Antibody Fv variants against the bacterial protein OsmC

The target was osmotically inducible protein OsmC, a bacterial protein from a family associated with defense against organic peroxides. The binding site was a mostly helical surface with a few adjoining loop residues.

Target sequence: MGVKISCDYLGDLRVRATHGPSGVELITDAPVDNQGKGESFSPTDLAATALASCILTILGIQARGLGLDFRGMRIEVEKHMTAQPPRRIAKLDVAIRMPAGIPEDLRPRLMRAAEACPVKQSLHPDTEIALVWEWR

Starting antibody Fv: VH: QVQLVQSGAEVKKPGASVKVSCKAFGYTFTSYFIHWVRQAPGQGLEWVGWILPSDGRTNYAQKFQGRVTMTRDTSISTAYMELSRLRSDDTAVYYCAREIGSLIALDIWGQGTMVTVSS VL: DIQMTQSPSSVSASVGDRVTIACRASESVLDFLNWYQQRPGKAPQLLIYAADTLYSGVPSRFSGSGSGTDFTLTINSLQPEDFATYYCQQDLVSPTTFGGGTKLEIK

Folding the sequences together gives this model.
């Protein structure tokens, strides 16, 4: 069972994507260093965003099962492109900031859960993904 | 060296309660979930619930909600499961098992406690 | 709740055979899939966690594969001590759930 996504080229290197099941839309733009205007997420920015949102989603599933509230958890991700051809994402530096009040005993479980993100498994195997945790 | 040792077999009448103990050896008791899993004769494994010993929070399978209570005594590294209003289909071996969080798996199991409910 | 379905429910095989046991989840469990071996009269023992990672001390003839909804436990070169019942378990979503088991009988 697949998920249909439709993409329309709007000109000027902009694309509108529509999520078939929900009808929700987003707009991409090419980055400035690749002939775009940088006025929205680029396609590779969406890949980085997908990693961050995937990790947050898995942590949210854990919170439900543990009876905890993880509102306020936050990820910062920094995308680094290859310096040499082929052009691809070389590294994603991910900083994960957890809210206060999480029992220390749960940290190994939460870290294990975050590593299972399917977006992480889907990225090029040579893409370096570095997760750094901040516990309050 | 790391092990969980459970209390002995119990025979109970319908309507009674049973309390099974699970004593941990060789590791920091408060750092790991303890799950309870039962197995009726000739049947598969059925999850009953877990307890986190550090703060005592619990999570019970819906089927047992209202009849099961899981507790612990951290001073003697022991977890307990009490099942009330017993009926004949509660006859089973009850296992405790440690969840190791870095694996999210049940890596150490107790030897099991047979609970027989008969009129 | 996520239902875990194992097939076959039982299998007979000879020493040296390759045996494959399937486990299907009703919804994706990512790689949060564990395999346990239970010998008659004994408690279950962890074989494989994270779908494909052997637990410490488990012989290399055991392997796991799969992700999402479809998982497989494989025993290469079956040994007499492998006579047991095998269970899968998902532990992504509460409540954690077990498959119905696969009884492996050695001819």
């Amino acid at each position: 069972m697949g998920v249909k996504i439709s993409c329309d080229y709007l000109g000027d290197l902009r694309v509108r994507a529509t999520h078939g099941p929900s009808g929700v839309e987003l707009i991409t733009d090419a980055p400035v260093d690749n002939q775009g205007k940088g006025e929205s997420f680029s396609p590779t920015d969406l890949a980085a965003t997908a990693l961050a949102s995937c990790i947050l989603t898995i942590l949210g599933i854990q919170a439900r099962g543990l009876g905890l509230d993880f509102r306020g958890m936050r990820i910062e991700v920094e995308k680094h492109m290859t310096a040499q051809p082929p052009r691809r994402i070389a590294k994603l530096d991910v900083a994960i900031r957890m809210p206060a009040g999480i029992p220390e005993d749960l940290r190994p479980r939460l870290m294990r859960a975050a590593e299972a993100c399917p977006v992480k498994q889907s990225l090029h195997p040579d893409t370096e993904i570095a997760l750094v945790w901040e516990w309050r | 060296q790391v092990q969980l040792v459970q209390s002995g077999a119990e025979v109970k009448k319908p309507g009674a309660s049973v309390k099974v103990s699970c004593k941990a050896f060789g590791y920091t008791f408060t750092s790991y979930f303890i799950h309870w899993v039962r197995q009726a004769p000739g049947q598969g494994l059925e999850w009953v619930g877990w307890i986190l010993p550090s703060d005592g929070r619990t999570n019970y399978a819906q089927k047992f909600q209202g009849r099961v209570t899981m507790t612990r005594d951290t001073s003697i590294s022991t977890a307990y499961m009490e099942l009330s209003r017993l009926r004949s289909d509660d006859t089973a071996v009850y296992y405790c098992a440690r969840e190791i969080g870095s694996l999210i798996a049940l890596d150490i199991w107790g030897q099991g406690t047979m609970v027989t409910v008969s009129s | 709740d996520i239902q875990m379905t194992q097939s076959p429910s039982s299998v007979s095989a000879s020493v040296g055979d390759r045996v494959t046991i399937a486990c299907r989840a009703s919804e994706s469990v990512l790689d949060f899939l564990n395999w346990y071996q239970q010998r008659p009269g004994k408690a279950p023992q962890l074989l494989i966690y994270a779908a494909d990672t052997l637990y410490s001390g488990v012989p290399s003839r055991f392997s796991g594969s799969g992700s999402g909804t479809d998982f497989t436990l494989t025993i290469n070169s079956l040994q007499p001590e492998d006579f047991a019942t095998y269970y899968c378990q998902q532990d992504l979503v509460s409540p954690t759930t077990f498959g119905g088991g696969t009884k492996l009988e050695i001819k």

All structures described here were computed, and every binding outcome is a prediction drawn from those models rather than a measurement. Binder residues carry the prefix VH or VL and are numbered sequentially along each chain, not by an antibody scheme. Residues without a prefix belong to the target.

In the starting model, VH E99 and VL D91 formed salt bridges with R109, and VL D31 formed one with R112. Nonpolar VH side chains covered L66 and L106, while those of VL lay against I58, I61, A113, A116 and P118. This design served as the initial running best.

1. The binder was changed by VH T30H and VH W50Y, and predicted binding was severely impaired. In CDR-H2, VH W50 had rested against L66, whereas VH T30 in CDR-H1 had only grazed D105. The variant could not be placed reliably on the target, so its contacts were unknown. A ring smaller than the indole may have covered L66 less well, but the two substitutions were not separated. Neither was kept.

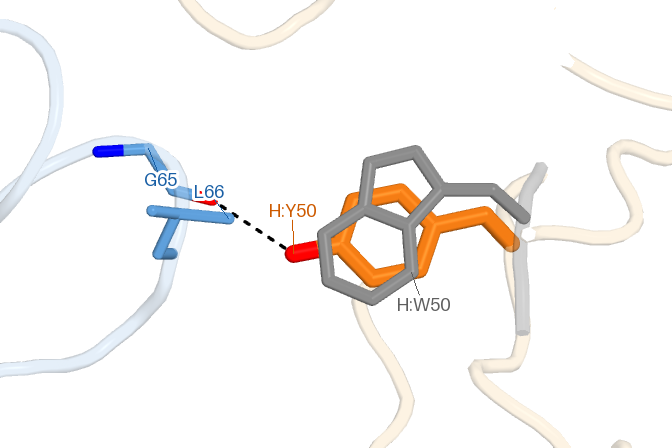
VH W50Y beside target G65 and L66, with the old side chain in gray, the new one in orange and target residues in blue. Each close-up shows one of several predicted models, with close polar atoms joined by dashes; the text goes by what most predictions agree on, which may be fewer bonds.

2. VH G101L and VH S102T, both within CDR-H3, had an essentially neutral influence on predicted binding. VH G101 had lightly touched P108, R109 and R112, and the leucine made similarly faint contact with D105, P108 and R109. The threonine, like the serine before it, only skimmed P108 and R112. Both positions appeared to lie at the rim, where this added bulk fitted without contributing much. The running best was unchanged.

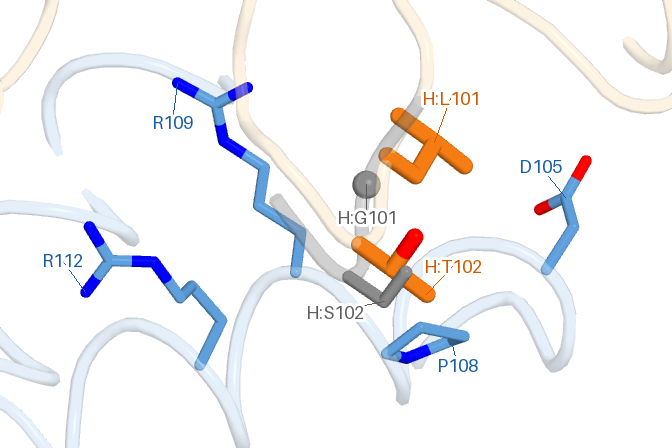
VH G101L and VH S102T with target D105, P108, R109 and R112.

3. A variant carrying VH S102Y and VH I104D was built from the running best and was predicted to be a far weaker binder. VH I104 in CDR-H3 had lain against R109 and R112, while VH S102 was peripheral. Modeling gave no dependable complex. Arginine has a hydrocarbon stem beneath its charged tip, and aspartate, despite its complementary charge, probably could not replace isoleucine against those stems. The bulky tyrosine may also have interfered. The pair was discarded.

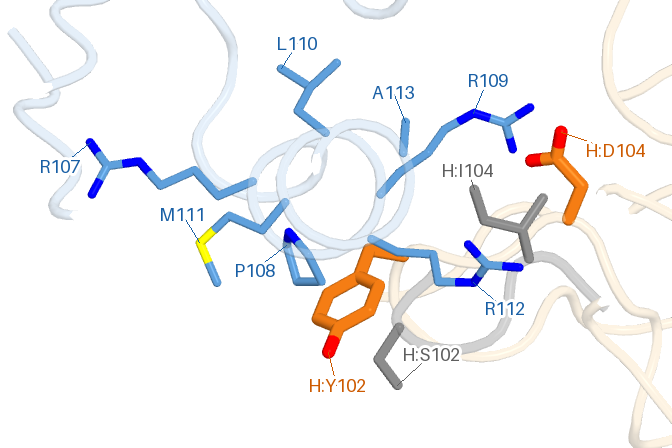
VH S102Y and VH I104D, overlaid on the earlier design's pose, with target residues R107 through A113.

4. Introducing VH E99D and VH S102G caused a large loss of predicted binding. VH E99 in CDR-H3 had supplied one of the salt bridges to R109, and the variant's binding mode was uncertain. Aspartate keeps the charge but is one methylene shorter, so it may have fallen short of the arginine. Glycine could also have made the loop more flexible. The starting design was retained.

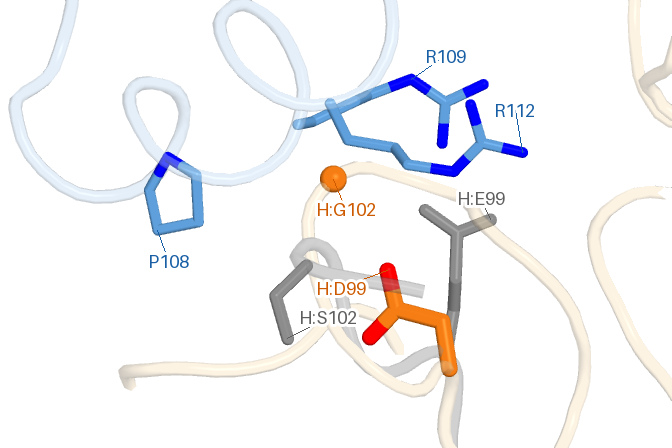
VH E99D and VH S102G, overlaid on the earlier design's pose, with target P108, R109 and R112.

5. VL L30N in CDR-L1 and VL D91G in CDR-L3 together strongly disfavored predicted binding. VL L30 had covered I58 and P118, and VL D91 had paired with R109. No trustworthy arrangement emerged for the variant. One substitution put a polar amide at a nonpolar patch and the other removed a carboxylate from a salt bridge, so either could have accounted for the loss. Both were dropped.

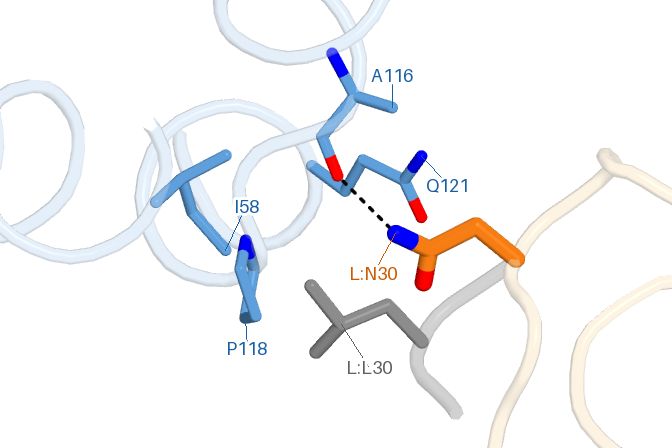
VL L30N with target I58, A116, P118 and Q121.

6. The variant combining VH G101D with VL S94A was computed to bind far more weakly than the running best. Both original residues had made only marginal contact, VH G101 with P108, R109 and R112, and VL S94 in CDR-L3 with G65. Those contacts did not explain the result, and the new complex was too uncertain to interpret. An acid placed near the arginines was evidently no guarantee of improvement. Neither substitution was carried forward.

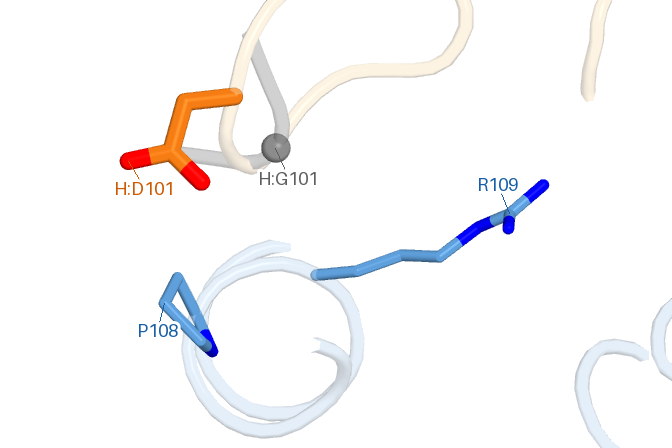
VH G101D with target P108 and R109.

7. The binder was altered by VH I104D and VL L30V, and a steep fall in predicted binding followed. The isoleucine had leaned on R109 and R112 and the leucine on I58 and P118, but their replacements could not be located with confidence. Valine preserves nonpolar character at the cost of reach. The aspartate, shared with variant 3, was a plausible cause, although it was not tested alone. The running best stood.

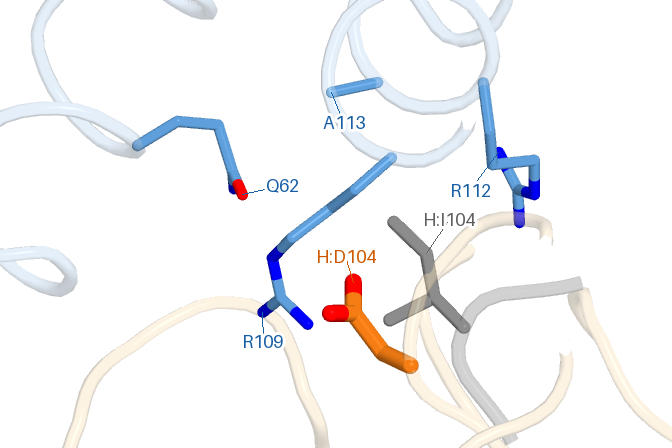
VH I104D, overlaid on the earlier design's pose, with target Q62, R109, R112 and A113.

8. VH S102A and VH I104M within CDR-H3 heavily disfavored modeled binding. No reliable complex showed what replaced the serine's slight contact with P108 and R112 or the isoleucine's packing against the arginines. Methionine is nonpolar but longer, unbranched and more flexible, which suggested that shape mattered at VH 104 as well as hydrophobicity. An effect of the alanine could not be excluded, and the variant was set aside.

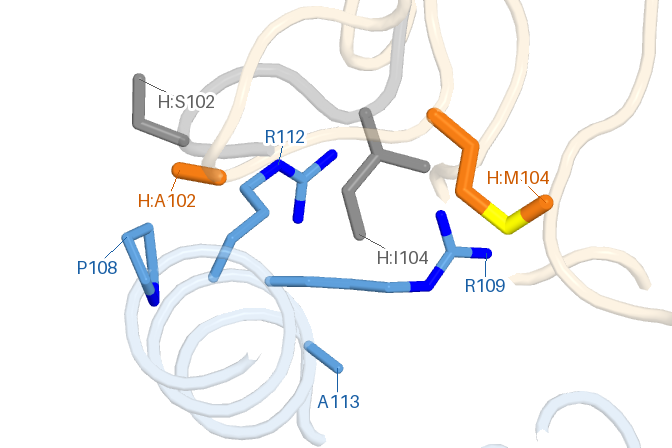
VH S102A and VH I104M, overlaid on the earlier design's pose, with target P108, R109, R112 and A113.

9. The VL F32I variant was built from the running best and was predicted to be a far stronger binder. In CDR-L1, the phenylalanine had contacted R112, A113 and A116, and the isoleucine kept only the two alanines. Elsewhere, VH F33 gained packing against R109, VH I104 against A113 and VL L30 against A116, while VL L92 lost its contact with I61. A compact aliphatic side chain probably suited this alanine-lined helix face better than a ring did, letting neighboring residues settle closer. This variant became the running best.

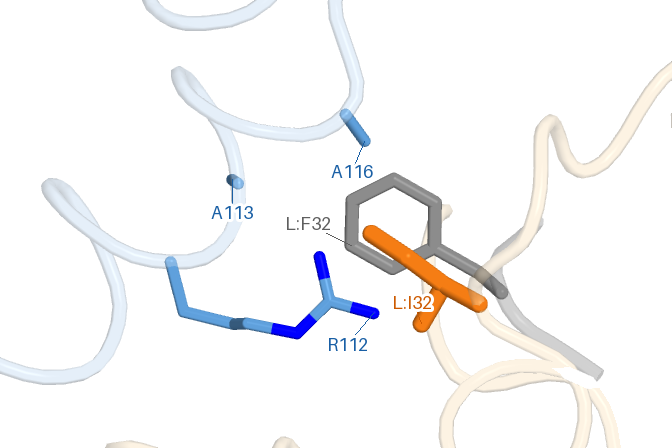
VL F32I with target R112, A113 and A116.

10. The binder was changed by VH S54G and VH I104V, which greatly impaired predicted binding. In CDR-H2, VH S54 had hydrogen bonded to D105, which glycine merely brushed. Valine still lay against R109 and R112 but, being one carbon smaller than isoleucine, no longer reached A113. The missing hydroxyl, the reduced packing or both may have been responsible. Neither substitution was retained.

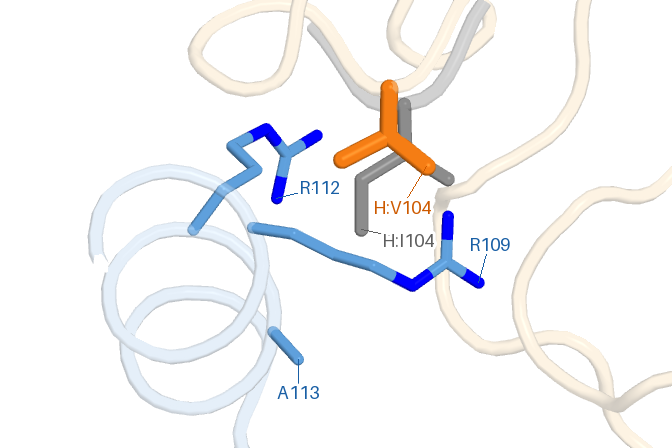
VH I104V with target R109, R112 and A113.

11. VH F33L in CDR-H1 and VH L52Y in CDR-H2 jointly favored predicted binding. VH F33 had touched L66, L106 and R109, whereas its replacement touched only L106. The tyrosine kept the contacts of VH L52 with D105 and L106, extended to P103 and hydrogen bonded to D105. That aspartate also gained a hydrogen bond from VH S31 and lost the one from VH S54. A ring bearing a hydroxyl seemed well matched to this mixed nonpolar and acidic patch, although the gain could be assigned only to the pair. Both substitutions entered the running best.

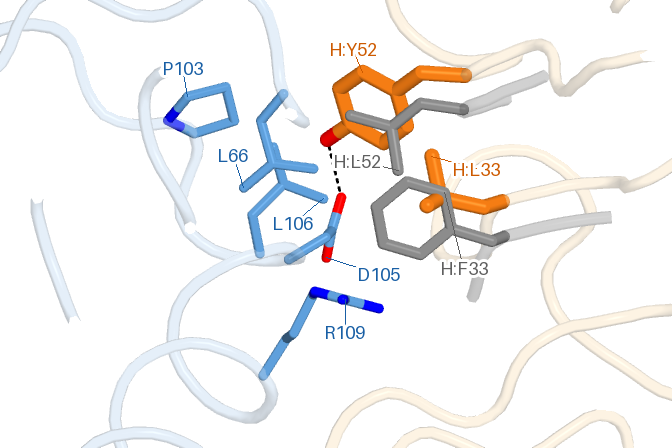
VH F33L and VH L52Y with target L66, P103, D105, L106 and R109.

12. A variant with VH T30R and VL L92F was derived from the running best and was the stronger binder by prediction. The arginine, like the threonine, scarcely reached D105. In CDR-L3, phenylalanine preserved the hydrogen bond between the VL 92 backbone and Q62 and added packing against I58 and I61. Fuller coverage of those isoleucines was the more visible explanation, but longer-range attraction between the arginine and D105 could also have helped. The pair was carried forward.

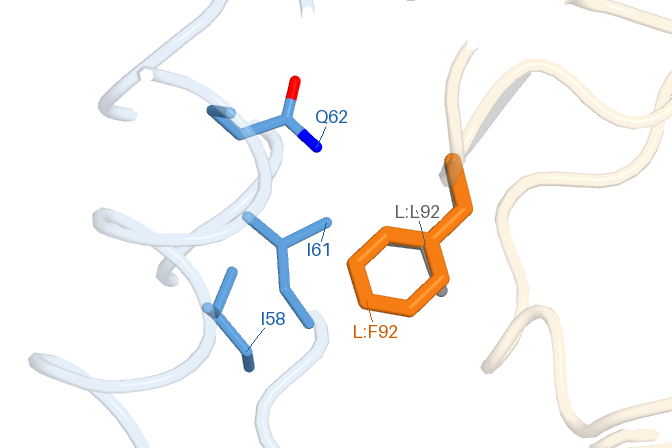
VL L92F with target I58, I61 and Q62.

13. The substitution VL L30D was introduced, and predicted binding dropped sharply. Leucine had spanned I58, A116 and P118, while aspartate retained only A116. This single change indicated that the patch called for nonpolar coverage, probably because a carboxylate there both packs poorly and sheds water without finding a charged partner. The leucine was kept.

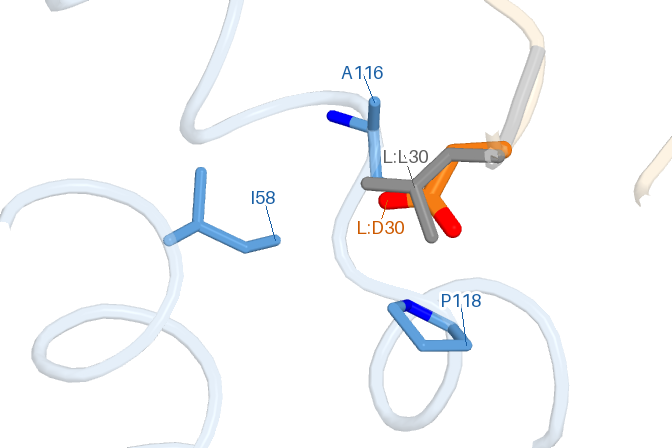
VL L30D with target I58, A116 and P118.

14. VH G101L within CDR-H3 had little net influence on computed binding. Where glycine had made glancing contact with P108, R109 and R112, leucine packed against L106 and R109 and formed a main-chain hydrogen bond with the backbone of R109. The added contacts did not account for the flat outcome, which nevertheless agreed with variant 2. The substitution was not adopted.

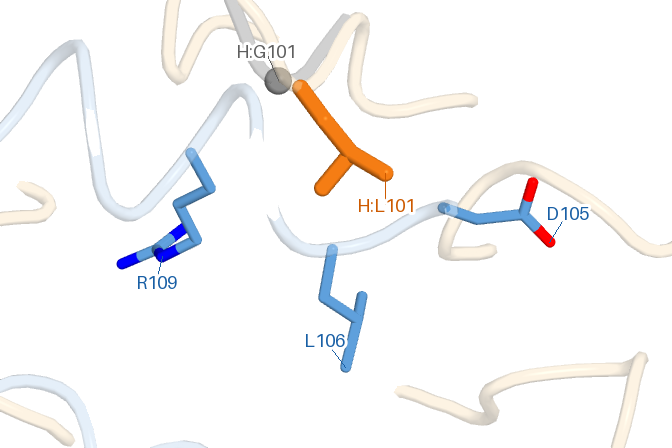
VH G101L with target D105, L106 and R109.

The best design overall was variant 12, which carried VH T30R, VH F33L, VH L52Y, VL F32I and VL L92F. It was predicted to bind far better than the starting design, and its interface was modeled with confidence.

Final sequence: VH: QVQLVQSGAEVKKPGASVKVSCKAFGYTFRSYLIHWVRQAPGQGLEWVGWIYPSDGRTNYAQKFQGRVTMTRDTSISTAYMELSRLRSDDTAVYYCAREIGSLIALDIWGQGTMVTVSS VL: DIQMTQSPSSVSASVGDRVTIACRASESVLDILNWYQQRPGKAPQLLIYAADTLYSGVPSRFSGSGSGTDFTLTINSLQPEDFATYYCQQDFVSPTTFGGGTKLEIK

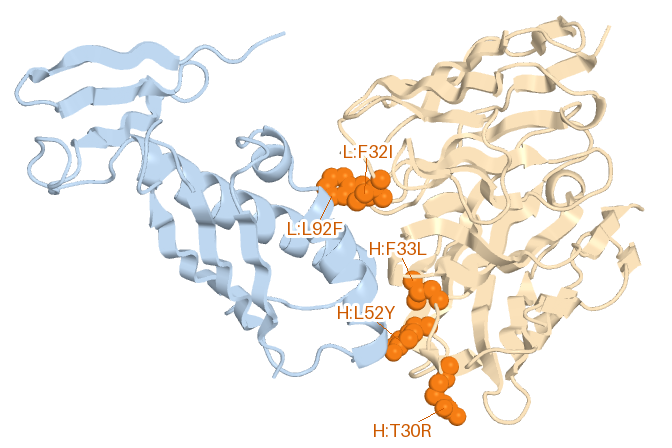
The whole final complex, with the target in pale blue, the binder in pale orange and side chains that differ from the start as orange spheres.

Taken together, the predictions favored a binder that met the two target arginines with both charge and packing. Acids at VH 99 and VL 91 paired with R109, an acid at VL 31 paired with R112, and isoleucine at VH 104 lay across both arginines and A113. The neighboring nonpolar surface was best served by isoleucine rather than phenylalanine at VL 32 and by leucine rather than aspartate at VL 30, the two preferences isolated by single substitutions. Paired substitutions supported phenylalanine at VL 92 over I58 and I61, and tyrosine at VH 52 against P103, D105 and L106. VH W50 covered L66, while VH R57 and VH N59, which were never varied, hydrogen bonded to the target backbone from G65 to G67.

The predictions argued against polar residues at VL 30, any of the tested replacements for VH I104, shortening or removing the acids facing R109, and shrinking VH W50, although most of that evidence came from pairs. Extra bulk at VH 101 brought no predicted benefit. What the models favored was closely fitted nonpolar side chains around an intact set of salt bridges, with hydrogen bond donors facing D105.